A helical surface that mixes small nonpolar side chains with charged ones poses a double problem: a binder must cover shallow hydrophobic patches without stranding the charges beside them. The site studied here, on the transcription elongation factor GreAB from a PVC group bacterium, was of this kind.

Target sequence: MNKKDVHQRFLEKLSAELESLTIAVKNSIAMATDEAHRAESKYDTFSLETSYLARGQAQRVTELRFALDRLNALSVKDLTRESAIQHGSLVRLESGTGKARTLYFCPGGGGEQVDVDGEEVYIVTFASPLGKAVLGKRLGATVEIKIGHDLQMFRIVDVA

Starting binder, a 78-residue minibinder: DDEEDREEKKIFKQLMEELEEVMEEQLEKIAKKGGSPPEEERLKRVFKIFKREFKEVIKQQPDNSDDDDDDDDDFVSV

Predicted starting complex, target first:
């Protein structure tokens, strides 16, 4: 798995989504403007529905722009296997059940996901419980994280 | 940390400026098509709603609030 490919896949996916969402915002405004004419006999429902739509689109636009800005500011450097986990680390974790997860550490875009070489890769921030647990750790360390009601053990099996 | 907060505020300010530009563009399109004053007023009313909601979302971003890190209930990674 190539870190440059991972980074570029995130940029491409999120940029494409932002472009589509920008168009959707323009279309939503145009459609709501047309429906305002038809909905004049309907009291406050139109304004509430329009606000709800606008809120949802605003939330996603803001998330995407922040994630893209943080990704664009992130230096894509090759780290050694002995490097401490830091911004820009590509990290593979294994759970106690043997399931593996591949994570890309970035200051924004937490929870975003891409597929690279048939494997899912997720962005994690160091503000998250998982990120806080692994920050500064190295290959071979074991960390314990409470996720919901469950206590989970992870081992760091690769760092790049 | 304080430098990242300044960068985030700049990004969100740019977002609001872009939204204003979208509004102006759509108003100009209506005017060029010979749109009526009631149509322009409906667009302005709808756009006020969108602008308000975008501003509220930006205000509620954790990095744009002085005391906000506790508002991140969502674990956004795996």
């Amino acid at each position: 798995m190539n870190k440059k490919d991972v980074h570029q896949r995130f940029l491409e996916k999120l940029s494409a989504e932002l472009e589509s969402l920008t168009i959707a915002v323009k279309n939503s405004i145009a459609m709501a403007t047309d429906e305002a004419h038809r909905a004049e006999s309907k009291y406050d429902t139109f304004s509430l529905e329009t606000s709800y739509l606008a809120r949802g689109q605003a939330q996603r636009v803001t998330e995407l722009r922040f994630a893209l800005d943080r990704l664009n500011a992130l230096s894509v450097k090759d780290l050694t296997r002995e490097s401490a986990i830091q911004h820009g680390s590509l990290v593979r974790l294994e759970s106690g059940t043997g399931k593996a997860r591949t994570l890309y550490f970035c200051p924004g875009g937490g929870g975003e996901q891409v597929d690279v070489d048939g494997e899912e890769v997720y962005i994690v921030t160091f503000a998250s419980p998982l990120g806080k647990a692994v920050l500064g750790k190295r290959l071979g360390a074991t960390v314990e994280i409470k996720i919901g009601h469950d206590l989970q053990m992870f081992r760091i099996v690769d760092v790049a | 940390d304080d430098e990242e907060d300044r960068e985030e505020k700049k990004i969100f300010k740019q977002l609001m400026e872009e939204l204003e530009e979208v509004m102006e563009e759509q108003l100009e399109k209506i005017a060029k098509k010979g749109g009526s004053p009631p149509e322009e007023e409906r667009l302005k009313r709808v756009f006020k709603i969108f602008k308000r909601e975008f501003k509220e979302v930006i205000k509620q971003q954790p990095d744009n609030s002085d005391d906000d890190d506790d508002d991140d209930d969502d674990f956004v990674s795996v």

Nothing was measured in the laboratory; all structures and outcomes were computed. Each variant was compared with the parent sequence, the best design up to that point, and mutations always refer to the binder.

F50Y was, by prediction, a non-event for binding. In the binder's second helix, Phe50 lay against target Val25, Ser28, Ile29, Thr50 and Ala54. Tyrosine kept all but Ser28 and added a hydrogen bond to target Gln57, while the pose shifted. The new bond brought no net benefit, and the mutation was not retained.

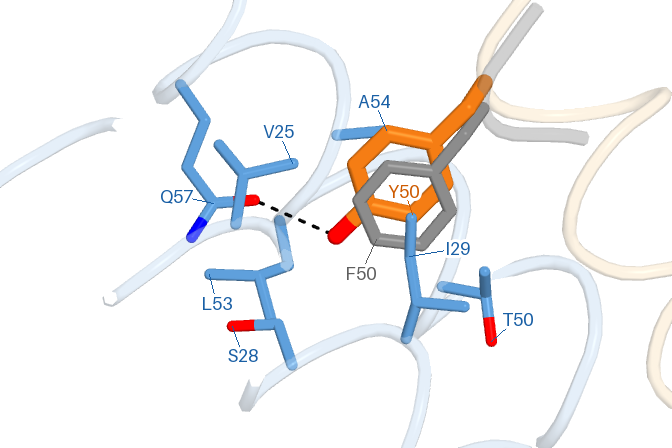
F50Y near target Val25, Ile29, Thr50, Ala54 and Gln57, with the old side chain gray, the new one orange and target residues blue. Throughout, dashed lines are the polar contacts of just the one model drawn; the text counts only contacts that most of the models share.

For the F75D variant, predicted affinity held steady. Phe75, in the binder's acidic tail, only grazed target Leu130, and aspartate found no lasting partner. The ring apparently contributed little, and the parent sequence stood.

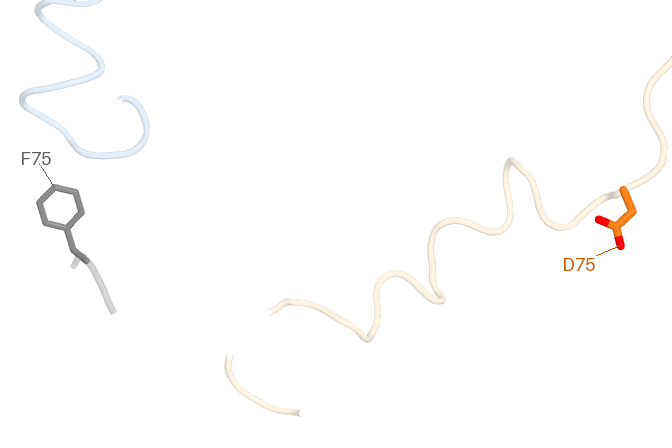
F75D, with the old binder overlaid on the new pose and no target residue near enough to draw.

E7V+P38I+V78N was predicted to improve binding. In the first helix, Glu7 had only brushed target Arg70, whereas Val7 rested against target Phe66 and Asp69. Binder Glu3 and Lys10 gained salt bridges to target Arg70 and Asp69, respectively, and binder Ile11 moved from target Asp69 to Arg65. Position 38 had no stable contact before or after, and Asn78 gave up the valine's contacts with target Arg101. A nonpolar group beside the target's aromatic ring was a plausible cause, but no mutation was tested alone. All three entered the parent sequence.

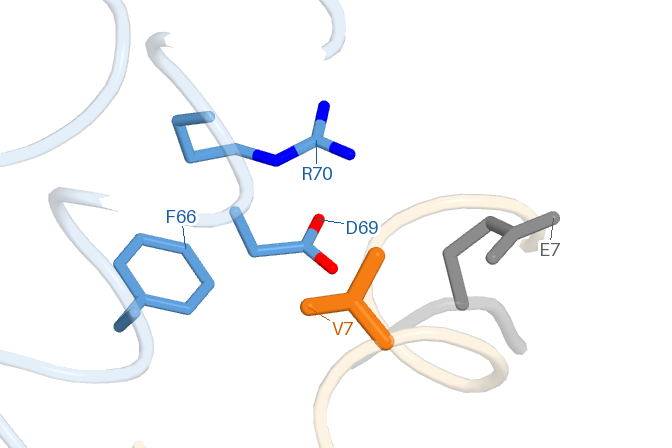
E7V beside target Phe66, Asp69 and Arg70.

F54L amounted to a large loss in predicted binding. Phe54, in the second helix, had covered target Ala58 and Val61; with leucine, the binder could not be placed reliably. Because leucine is also hydrophobic, the result suggested a need for the ring's size or flat shape. The mutation was discarded.

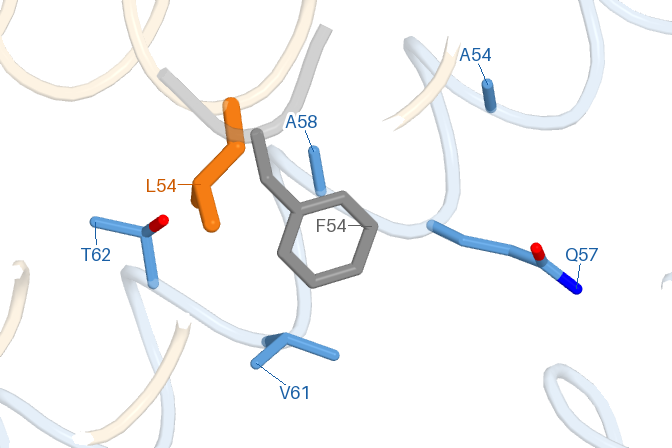
F54L among target Ala54, Gln57, Ala58, Val61 and Thr62.

For R45Q+I49T+F54W, computed affinity fell sharply, and no dependable complex emerged. Binder Arg45 had made no lasting contact, but Ile49 had lain against target Thr50 and Ser51. Threonine offered less nonpolar surface there, and tryptophan may have been too bulky over target Ala58 and Val61. These effects could not be separated, and none of the mutations was kept.

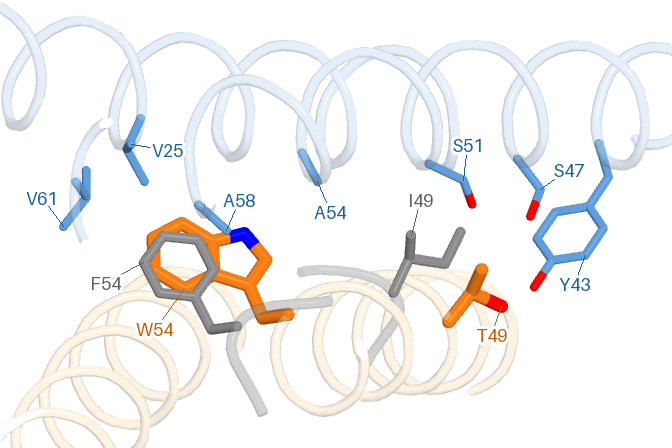
F54W and I49T near target Ser47, Ser51, Ala54, Ala58 and Val61.

F50Y, now on the parent sequence carrying E7V+P38I+V78N, was predicted to strengthen binding. As before, tyrosine gave up target Ser28, kept the other neighbors and hydrogen-bonded to target Gln57. Elsewhere, binder Gln26 reached target Ala30, Arg42 left target Ala36 and His37, and Glu39 approached the like-charged target Asp34 and Glu35. A ring with a polar tip suited a nonpolar patch edged by glutamine, but the contacts did not explain why it helped only in this background. Tyr50 was carried forward.

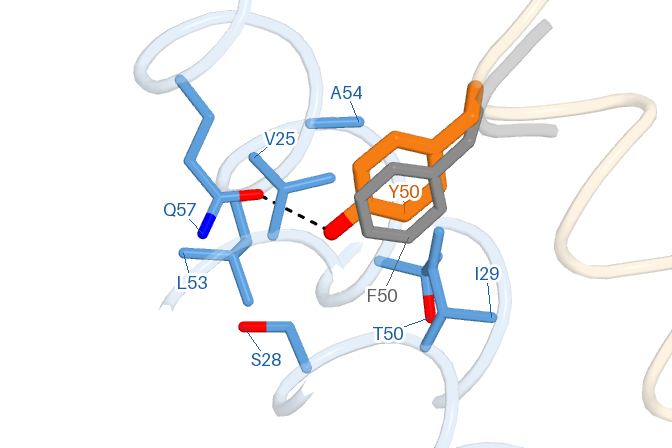
F50Y with target Val25, Ser28, Ile29, Thr50, Ala54 and Gln57.

E18N+Y50M+F54L was a major setback for modelled binding and left the binder's position uncertain. It removed the charge that paired binder Glu18 with target Arg65, along with both central aromatic rings. F54L had been similarly damaging alone, so the other mutations could not be judged. The variant was dropped.

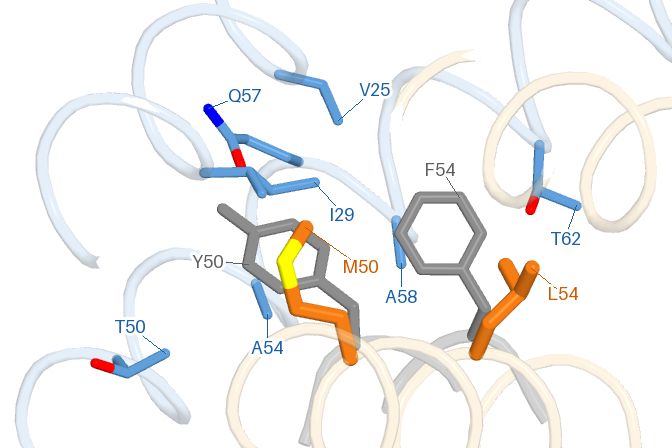
Y50M and F54L overlaid on the earlier design's pose, near target Val25, Ile29, Gln57 and Ala58.

For L43I+E53P, predicted affinity declined steeply, and the binder adopted a different pose. Leu43 had skimmed target Ile29 and Thr33, and isoleucine settled against Thr33. Glu53 had lain along target Ser51, Ala54 and Arg55, forming a salt bridge with the arginine, which Pro53 scarcely reached. Proline lacks both the charge and the backbone NH that a helix needs, making it the likelier cause. Neither mutation was kept.

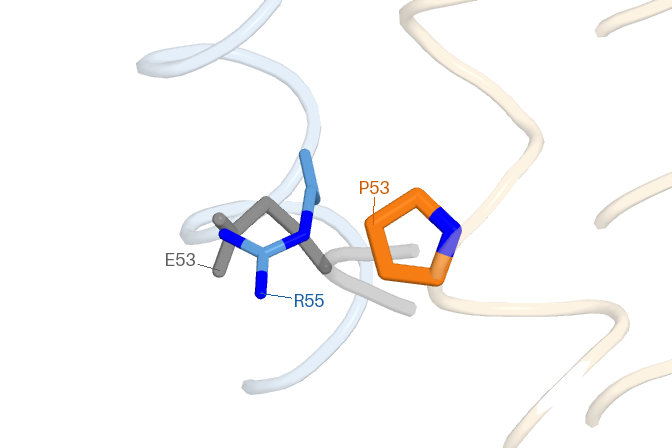
E53P near target Arg55, with the old binder overlaid on the new pose.

E25L+E56Q+V57I had no appreciable effect on predicted binding. Binder Glu25 and Glu56 had been in only marginal contact with target Lys26 and Arg55, respectively, and their replacements made no stable contact. Ile57 met the same target residues as valine had: Ala58, Gln59 and Thr62. These positions appeared to tolerate some change, and the parent sequence stood.

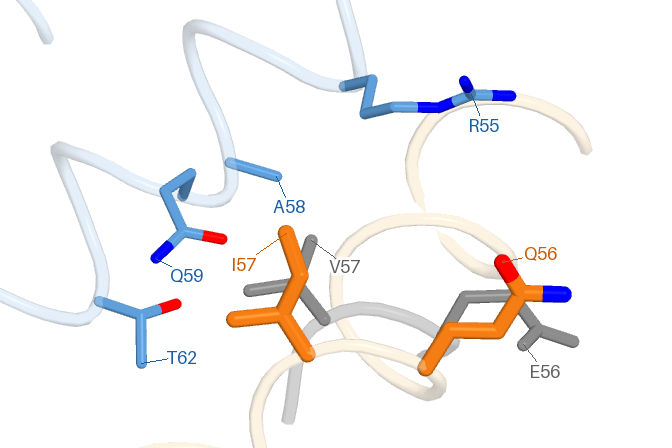
V57I and E56Q near target Arg55, Ala58, Gln59 and Thr62.

E4V+Q26E was neutral for computed binding. In the first helix, Val4 retained only a trace of the glutamate's contact with target Phe66, while Glu26 met target Ala30 as glutamine had. Binder Glu39 also moved away from target Asp34 and Glu35, without net benefit. The pair was not adopted.

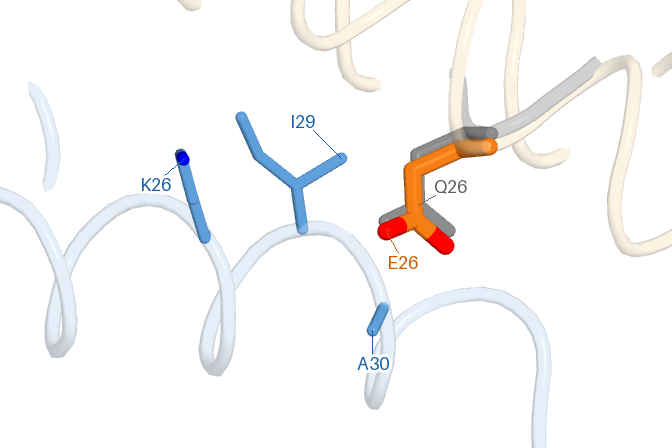
Q26E beside target Lys26, Ile29 and Ala30.

For L43I+F54Y+F75L, predicted affinity declined. Binder Ile43 again met target Thr33, and position 75 stayed clear of the target. Tyr54 kept target Ala58 but lost Val61. A hydroxyl may have been unwelcome on this nonpolar patch, although L43I was never tested alone and could have contributed. The variant was set aside.

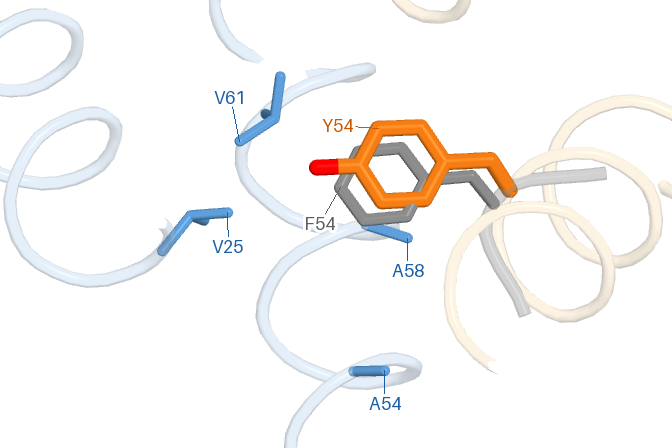
F54Y near target Val25, Ala54, Ala58 and Val61.

F75D, repeated on the current parent sequence, left predicted binding essentially unchanged. Neither side chain engaged the target, consistent with a tail position outside the interface. Binder Arg42 lost its contacts with target Ala32 and Phe46 at no evident cost. Phe75 was retained.

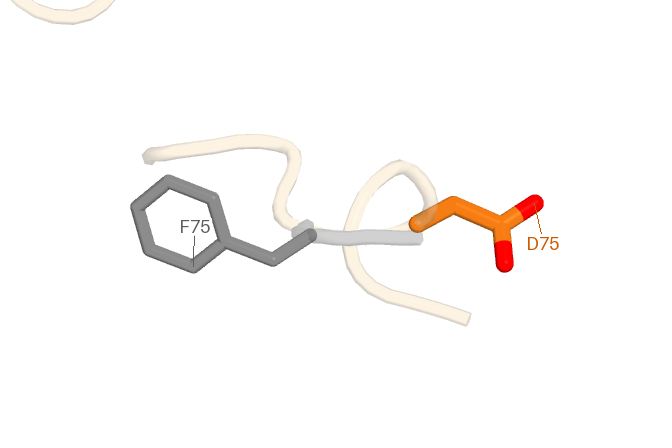
F75D, with the old binder superposed on the new pose and no target residue close enough to show.

Y50L+V57Q+I58Y registered as a severe loss for modelled binding, with no credible placement of the binder. Leucine removed the ring and the hydroxyl that had bonded to target Gln57. Glutamine replaced a compact nonpolar group against target Ala58, Gln59 and Thr62, and tyrosine added bulk where Ile58 had just reached target Thr62. Any of these could have disrupted the second helix's fit, and all were discarded.

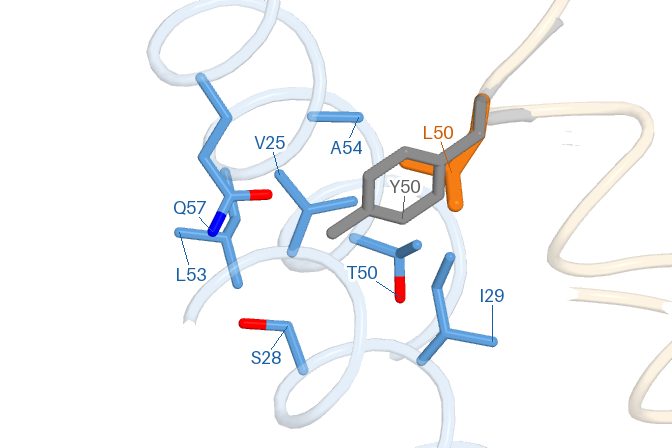
Y50L overlaid on the earlier design's pose, among target Val25, Ile29, Thr50, Ala54 and Gln57.

For the E53D variant, computed affinity dropped. Aspartate kept the salt bridge to target Arg55 and hydrogen-bonded to target Ser51, but no longer touched target Ala54. Binder Glu56 gained a salt bridge to Arg55, while Arg52 lost its hydrogen bond to Ser51 and Val57 lost target Thr62. Charge alone was therefore insufficient; glutamate's extra methylene probably supplied useful reach and packing. Glu53 stayed.

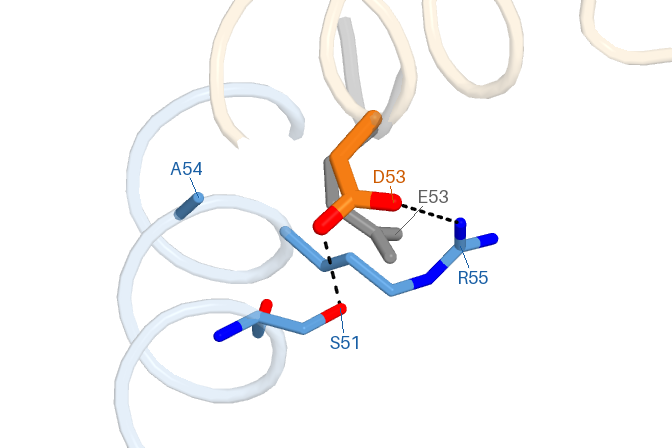
E53D against target Ser51, Ala54 and Arg55.

E53D+F54A was predicted to weaken binding greatly and gave no trustworthy pose. The loss exceeded that of E53D alone, which pointed to added damage from F54A. A methyl group presumably could not replace the ring over target Ala58 and Val61. The pair was rejected.

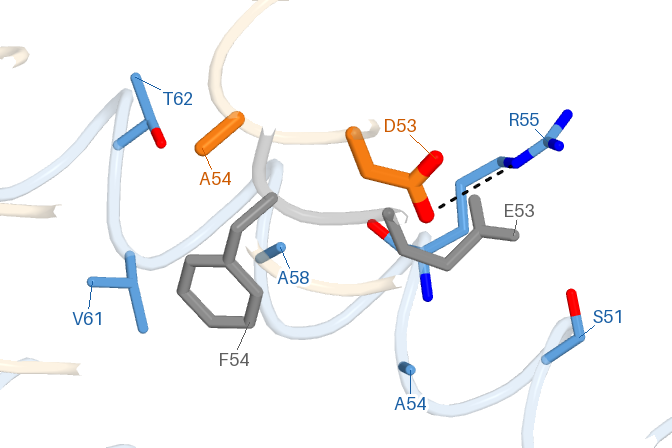
E53D and F54A near target Ser51, Ala54, Arg55, Ala58 and Val61.

E4I+E18D+E39K made little difference to predicted binding. Binder Ile4 lost contact with target Phe66, while Asp18 preserved the salt bridge to target Arg65. Glu39 had sat near target Asp34 and Glu35 and hydrogen-bonded to the latter's backbone. Lysine removed that like-charge pairing but formed no salt bridge, merely brushing target Thr33. The parent sequence was unchanged.

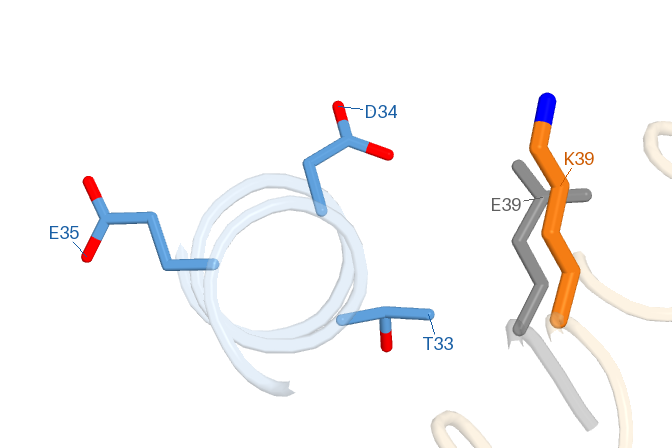
E39K near target Thr33, Asp34 and Glu35.

For V22I+Q26L, predicted affinity improved, and the pose shifted. Both mutations lay in the first helix. Ile22 stayed against target Lys26, while Leu26 met target Ile29 where glutamine had met Ala30. Binder Glu18 gained a hydrogen bond to target Thr22, and Gln14 rested against target Arg65; Glu39 left target Glu35, and Arg42 lost its hydrogen bond to the backbone of target Ala32. Fuller hydrophobic coverage of this target helix was a reasonable explanation, though neither mutation was isolated. Both were kept.

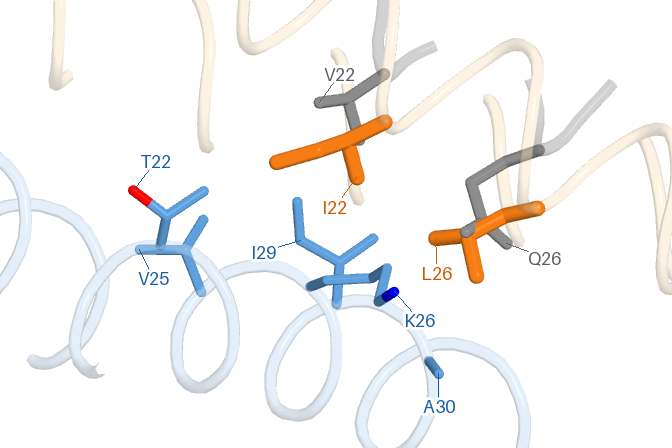
V22I and Q26L beside target Thr22, Val25, Lys26, Ile29 and Ala30.

This variant was the best overall. It carried E7V+V22I+Q26L+P38I+F50Y+V78N, had a confidently modelled interface and was predicted to bind far better than the starting design.

Final sequence: DDEEDRVEKKIFKQLMEELEEIMEELLEKIAKKGGSPIEEERLKRVFKIYKREFKEVIKQQPDNSDDDDDDDDDFVSN

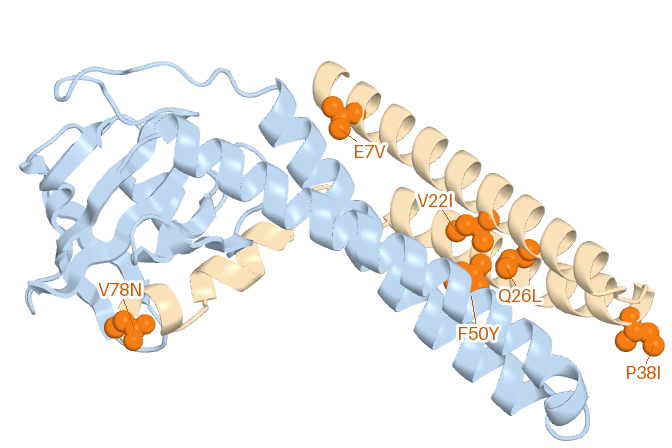
The final complex, with the target pale blue, the binder pale orange and side chains that differ from the start as orange spheres.

Overall, the predictions favored two aromatic residues on the binder's second helix: Phe54 over target Ala58, and Tyr50 across target Val25, Ile29, Thr50 and Ala54 with a hydrogen bond to Gln57. The tyrosine's advantage depended on the background. Between them, binder position 53 favored full-length glutamate, paired with target Arg55. Binder Val46, Ile49 and a valine or isoleucine at 57 completed this face.

On the first helix, the favored designs placed nonpolar side chains at 7 and 11 against target Phe66, at 15 against Val61, and at 22 and 26 against Lys26 and Ile29; the mutations among these were tested only in combination. Complementary charges accompanied them, with binder Glu3, Lys10, Glu18 and Glu25 meeting target Arg70, Asp69, Arg65 and Lys26, respectively.

The predictions argued against replacing binder Phe54, since every variant that did so fared worse, and against shortening Glu53. Variants with proline at 53 or no ring at 50 also fared badly, although they carried other mutations. Changes at binder positions 4, 39 and 75 offered no predicted gain.